Biochemist: The target is a CMP/dCMP-type deaminase domain-containing protein from Candidatus Collierbacteria, possibly just one domain of it: MPILLELADRLREARVFSYAPVTDYHVGASILAVSGRICDGANIEIVTLSETGHAEEMAAKSLVMAGEIQLSGRRFIKAVAVCSEGKTAPCGRCRQILEEFCDNCLVIKVDLEENILRISSLERLLPDAFGPSTLGID

The starting binder is a nanobody, numbered sequentially along its chain: QVQLQESGGGLVQAGGSLRLSCAASGSISNLDIMGWYRQAPGKQRELVAVIDEDLTNFADSVKGRFTISRDNAKNTVYLQMDSLRPEDTAVYYCNAISFSGPLNWYWGQGTQVTVSS

In silico complex, binder last:
Amino acid sequence: MPILLELADRLREARVFSYAPVTDYHVGASILAVSGRICDGANIEIVTLSETGHAEEMAAKSLVMAGEIQLSGRRFIKAVAVCSEGKTAPCGRCRQILEEFCDNCLVIKVDLEENILRISSLERLLPDAFGPSTLGID
Amino acid sequence: QVQLQESGGGLVQAGGSLRLSCAASGSISNLDIMGWYRQAPGKQRELVAVIDEDLTNFADSVKGRFTISRDNAKNTVYLQMDSLRPEDTAVYYCNAISFSGPLNWYWGQGTQVTVSS
């Protein structure tokens, strides 16, 4: 199965579980790890907004909870796919979270009809990033 | 180390057709995704078409006019461009992505397509 299709199918299913009563803005995400494992996420909006969990963040943390760091190391992310109603790439906060676990991973934007809108890399989306290697942490 | 070489660009009148080819050579591992991007003067490089096995996807501006295909035995991707418009004038870049190991992006040097009215 094409990996782009698998990620798009999974994030579409995950988006169904989005919780966004204030903004009605629903996001799904799926992340492929270097091990081949895939975890998914959906945004969970909290009424104060600043406590809102993002889809990409949930997918990354789900991989951590599945033991991916122990299996593959810190740089476990291969590809991230995200779907929302807008044209936006992952927000700056999510780009920073992904930078923690990514060695220049693939970032894919998908529309609600599973069309590929954009294929990019984290390095292009967050150039000259502050990350663990900035502090000498591998 | 992978090199991508585009060919098939040129000057064509509006309504005409061109076929671009991009051959990959060098120390080739799996090229998982191949595609075409274009950049008009003063604009950002934009996605035109991508192919992942049998899955194809196109920018809205070219749907129904362009088709993409791939010959895995030759490590070559093709872009058939029909019903060309002056707005399609750009440098077209071949792209290949390998991520069965570390993520690698490969780019060709580009081929000019000019569509005259």

Where do they meet?

Structural biologist: All the structures and binding effects here are inferred by computation, not measured. The nanobody's CDR1 and CDR2 meet the target's N-terminus, at P2 and the helical I3, L4 and L5, and CDR2 also reaches the loop around target I116. CDR3 covers strand residues, including target K78, L106 and I119.

Biochemist: The first candidate combines S100P and L103A in CDR3. The backbone of S100 hydrogen-bonds to target K78, while L103 lies against target N104, C105 and L106. What happens?

Structural biologist: It is less likely to bind, by the model, and cannot be placed reliably on the target. Proline restricts the backbone and alanine removes hydrophobic surface, so either could be responsible.

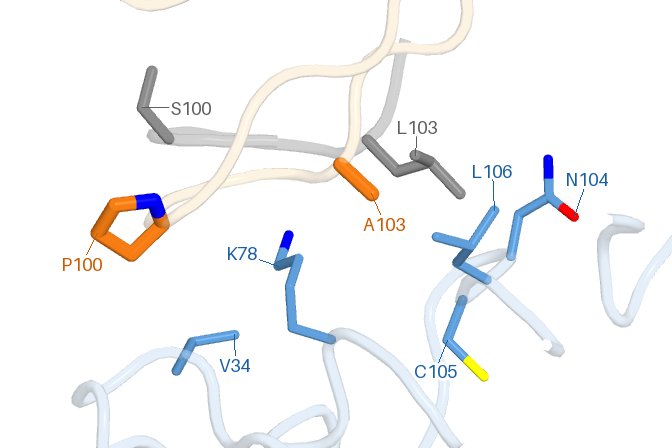
S100P and L103A near target K78, N104, C105 and L106, with old side chains gray, new ones orange and target residues blue. Dashes in these pictures mark polar contacts in a single prediction; a bond that most other predictions lack is treated as absent in the text.

Biochemist: What about D52E with E53L in CDR2? D52 contacts target P2 and L4 and hydrogen-bonds to the backbone of I3 and L4. E53 rests against P2.

Structural biologist: Predicted affinity is much higher, and this becomes the parent, the design that further substitutions build on. E52 keeps both backbone bonds and adds contact with I3, while L53 stays on P2, though binder V50 loses target I119. A carboxylate suits the exposed amides at a helix's start, and glutamate may reach them more comfortably. Leucine probably suits the nonpolar proline ring too, but their contributions can't be separated.

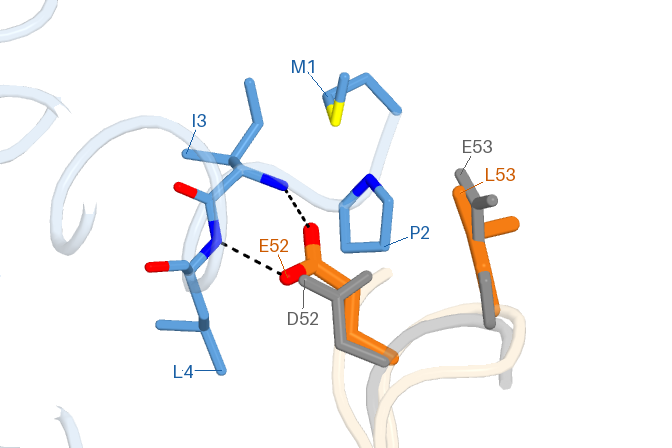
D52E and E53L beside target M1, P2, I3 and L4.

Biochemist: Take L53G with L103Y. Those leucines cover target P2 and the N104–L106 stretch, respectively.

Structural biologist: The pair is expected to hurt, so the parent stays. G53 makes no lasting contact, and Y103 keeps N104 and C105 but misses L106. Either loss of hydrophobic contact could explain it.

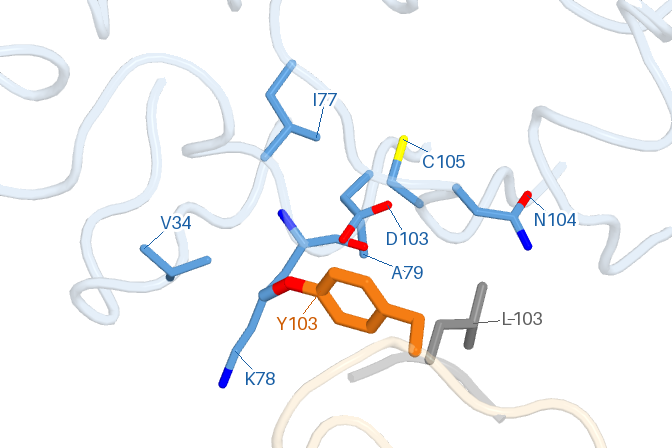
L103Y with nearby target residues, including K78, N104 and C105.

Biochemist: And G101Y, where the CDR3 glycine only grazes target K78?

Structural biologist: That is inferior by the score. The tyrosine finds no stable partner on the target, and the loop may need glycine's backbone freedom.

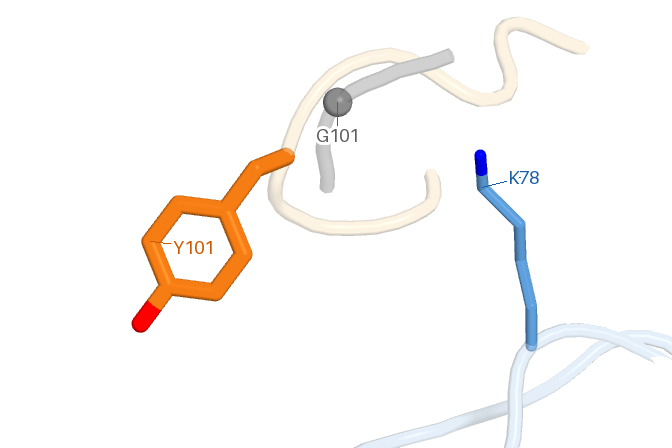
G101Y near target K78.

Biochemist: L55 in CDR2 sits against target P2, L4 and L5. How does L55Y fare?

Structural biologist: Predicted affinity rises, and the candidate becomes the parent. Tyrosine keeps those neighbors, perhaps covering them more fully with its ring. Elsewhere, binder V50 gains target L4 and binder N57 bonds to the backbone of target E114, although binder D60 now approaches the similarly charged target D111.

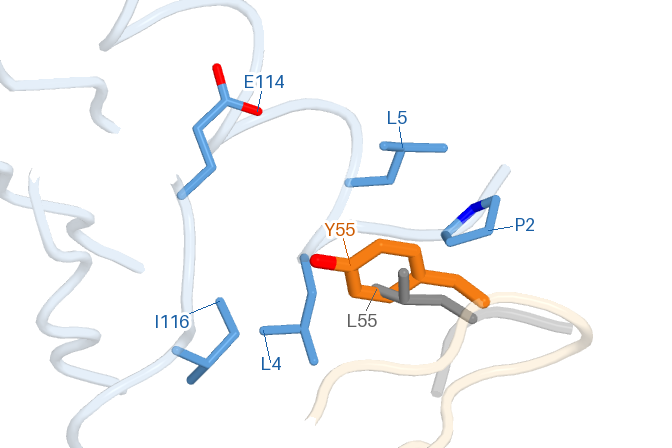
L55Y among target P2, L4, L5, E114 and I116.

Biochemist: What does I97Y do in CDR3, where the isoleucine contacts target L106?

Structural biologist: The model makes it less likely to bind. Y97 still meets L106, but binder L103 no longer does, suggesting that the ring crowds a neighbor off their shared patch. I97 stays.

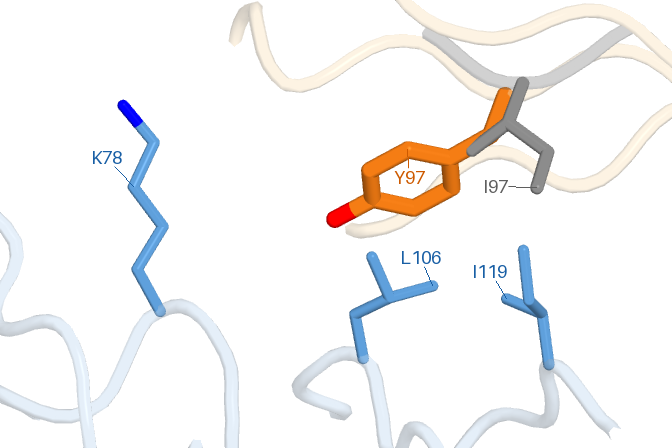
I97Y beside target K78, L106 and I119.

Biochemist: Consider L53M with F58Y. L53 leans on target P2, and F58, also in CDR2, just brushes target N115.

Structural biologist: Predicted affinity is essentially unchanged, so neither is adopted. M53 retains P2 and reaches target M1, while Y58 remains peripheral. Another hydrophobic chain seems acceptable at 53.

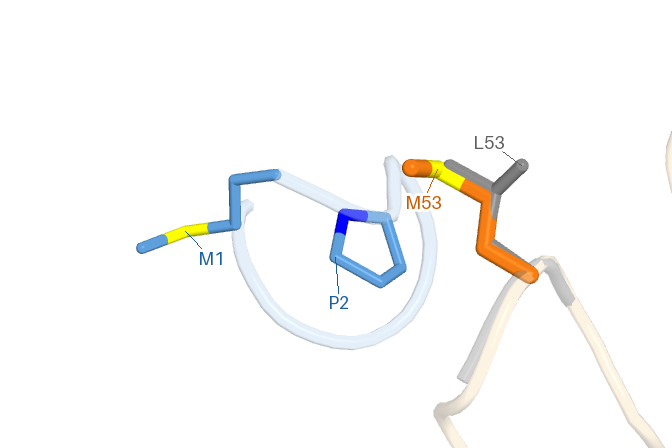
L53M next to target M1 and P2.

Biochemist: In this parent, S100 has only a faint contact with target K78. What about S100R?

Structural biologist: It is level with the parent by the score and isn't kept. Arginine hardly engages K78 either, so its charge probably goes unused.

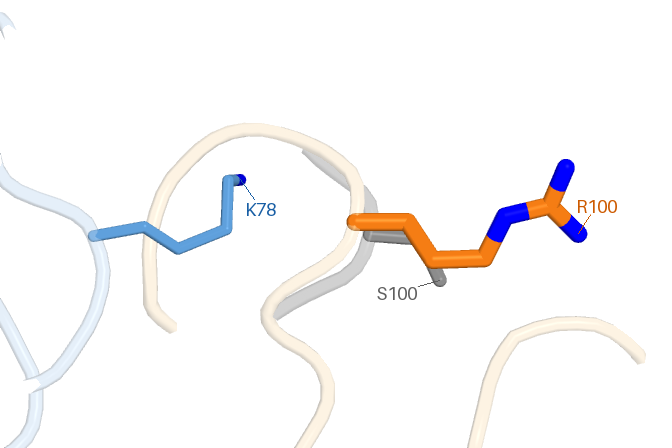
S100R near target K78.

Biochemist: Suppose we combine E52S and Y55D. E52 contacts target P2, I3 and L4, bonding to the backbone of the latter two, and Y55 covers P2, L4 and L5.

Structural biologist: That is expected to hurt badly, and no dependable binding arrangement emerges. Serine lacks glutamate's reach and charge, while aspartate would bring charge to a nonpolar patch. Both may contribute.

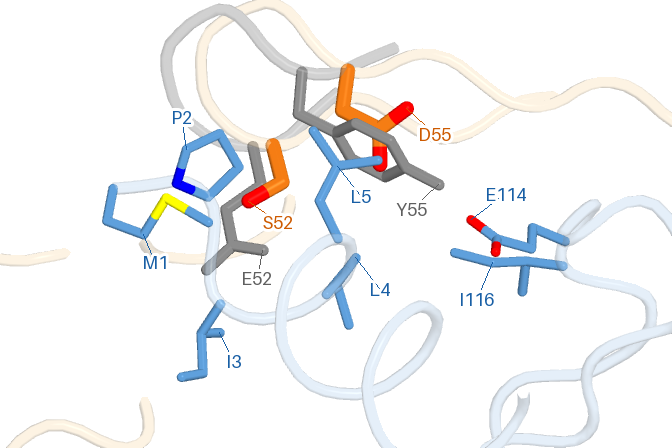
E52S and Y55D around target P2, I3, L4 and L5.

Biochemist: And E52D with Y55R, replacing the same helix-bonding glutamate and the tyrosine over P2, L4 and L5?

Structural biologist: Predicted affinity is lower. D52 loses its contact and bond with I3. R55 forms a salt bridge with target E114 and keeps L5, but gives up P2 and L4. The new charge pair apparently doesn't repay the combined losses, so E52 and Y55 remain.

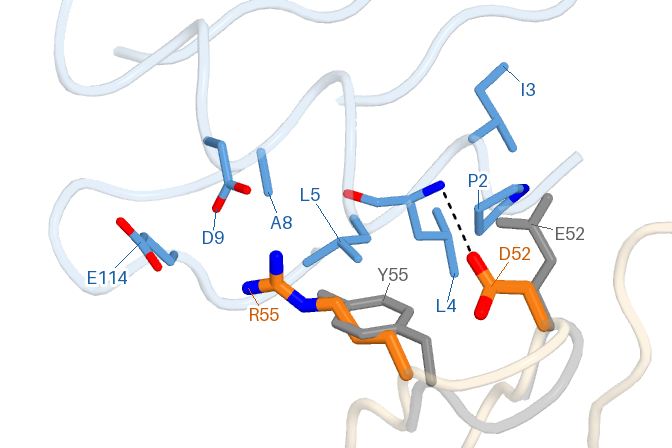
E52D and Y55R near target P2, I3, L4, L5 and E114.

Biochemist: How about F58V, at the phenylalanine that skims target N115?

Structural biologist: It is about as likely to bind, by the model, and the parent stands. Valine has no persistent target contact, so the ring seems to contribute little to the interface.

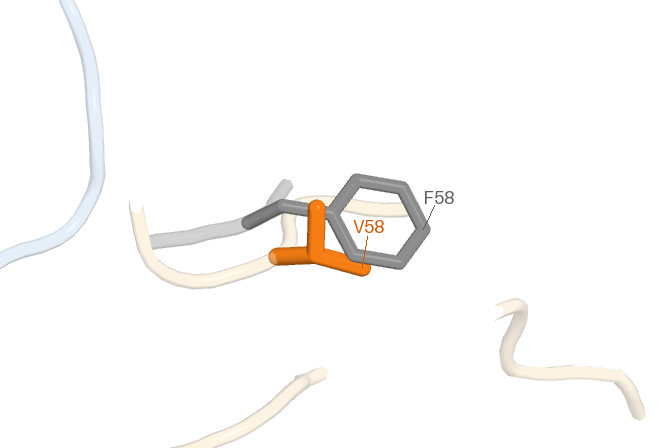
F58V, with no target residue close enough to be drawn.

Biochemist: W105 in CDR3 spans target L106, I119, S120 and S121. What comes of W105F?

Structural biologist: This candidate is superior by the score and takes over as parent. F105 gives up S121 but keeps the rest, while binder F99 gains target L32 and A79. The smaller ring may let CDR3 settle more snugly against the strands.

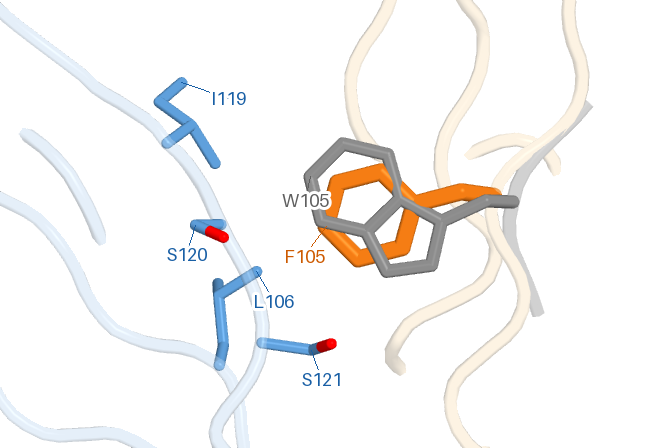
W105F against target L106, I119, S120 and S121.

Biochemist: Now I33V with D54H. I33 in CDR1 contacts target L4, and D54 in CDR2 lies at the fringe of target P2.

Structural biologist: Predicted affinity falls sharply. V33 still meets L4, H54 contacts P2 and binder Y55 gains target I116, but binder F99 loses L32 and A79. These shifts don't clearly explain so large a drop or show which substitution causes it. Neither is kept.

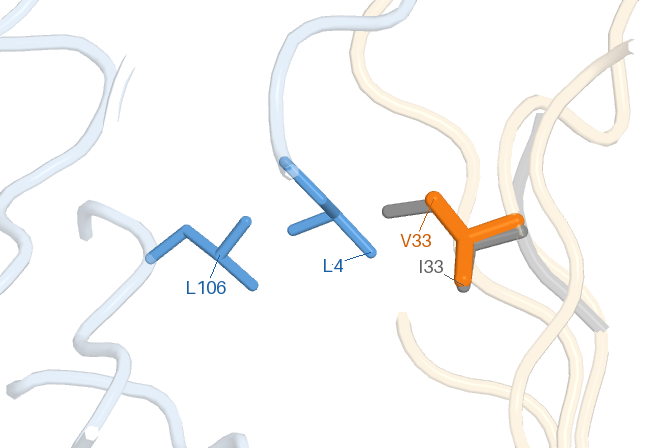
I33V near target L4 and L106.

Biochemist: G101 makes no sustained target contact in this parent. What does G101N do?

Structural biologist: It is expected to hurt. Asparagine scarcely reaches target D103, and although binder L47 gains target L117, F99 again loses L32 and A79. As with tyrosine, replacing glycine may disturb the loop's shape.

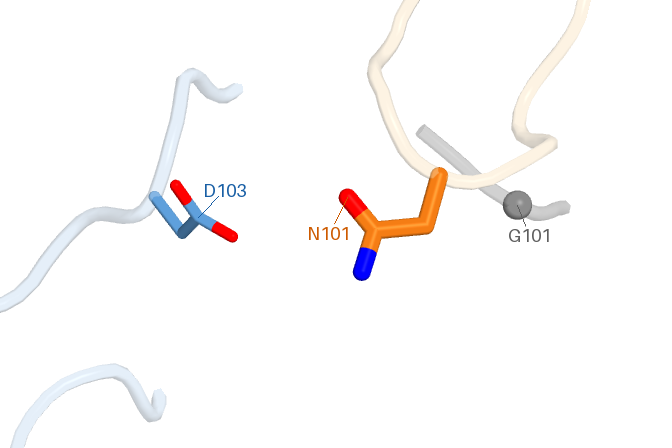
G101N near target D103, with the old binder laid onto the new pose.

Biochemist: And N57V in CDR2? The asparagine contacts target N115 and I116 and hydrogen-bonds to the backbone of E114 and I116.

Structural biologist: The candidate is inferior by the score. Valine keeps only the I116 contact, and its side chain cannot hydrogen-bond, which is the likely cost. Binder L47 also moves from target I116 to I119, while V50 loses target L4 and I97 loses target I119.

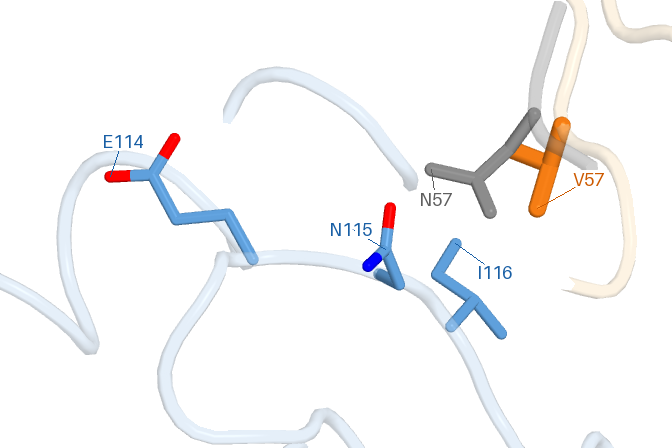
N57V beside target E114, N115 and I116.

Biochemist: What about L103V, where leucine lies along target N104, C105 and L106?

Structural biologist: Predicted affinity is lower, so leucine stays. Valine keeps those neighbors, binder L47 gains target L117, and the backbone of binder G101 bonds to target K78. The contacts don't explain the decline, though leucine's shape may simply fit better.

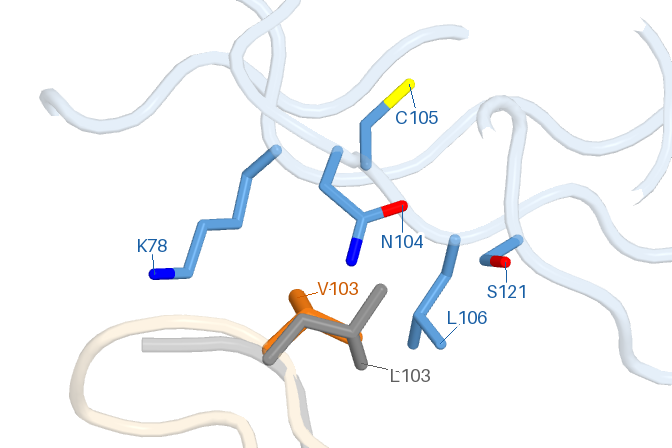
L103V near target K78, N104, C105, L106 and S121.

Biochemist: Which design is best overall?

Structural biologist: The one carrying D52E, E53L, L55Y and W105F. Its interface is confidently modelled, and its predicted affinity is far higher than the starting nanobody's: QVQLQESGGGLVQAGGSLRLSCAASGSISNLDIMGWYRQAPGKQRELVAVIELDYTNFADSVKGRFTISRDNAKNTVYLQMDSLRPEDTAVYYCNAISFSGPLNFYWGQGTQVTVSS

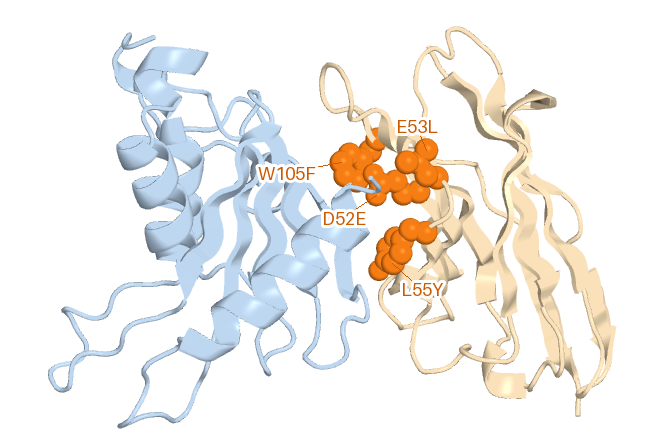
The final complex, with the target pale blue, the binder pale orange and side chains that differ from the start as orange spheres.

Biochemist: So what does this target want from a binder?

Structural biologist: At the target's N-terminus, the predictions favor glutamate at binder position 52 to bond with the helix backbone, a hydrophobic residue at 53 against P2, and tyrosine at 55 over P2, L4 and L5, with I33 also meeting L4. They favor asparagine at 57 to bond with the backbone of target E114 and I116. Around target L106, they prefer closely fitted nonpolar side chains from binder I97, F99, L103 and F105, with glycine kept at 101.

Binder position 58 looks tolerant, and 100 accepts arginine without gain. The predictions argue against a bulky ring at 97, a return to tryptophan at 105, and valine at 57 or 103. They also disfavor shortening 52 while charging 55, and combining V33 with H54, though those warnings rest on paired substitutions.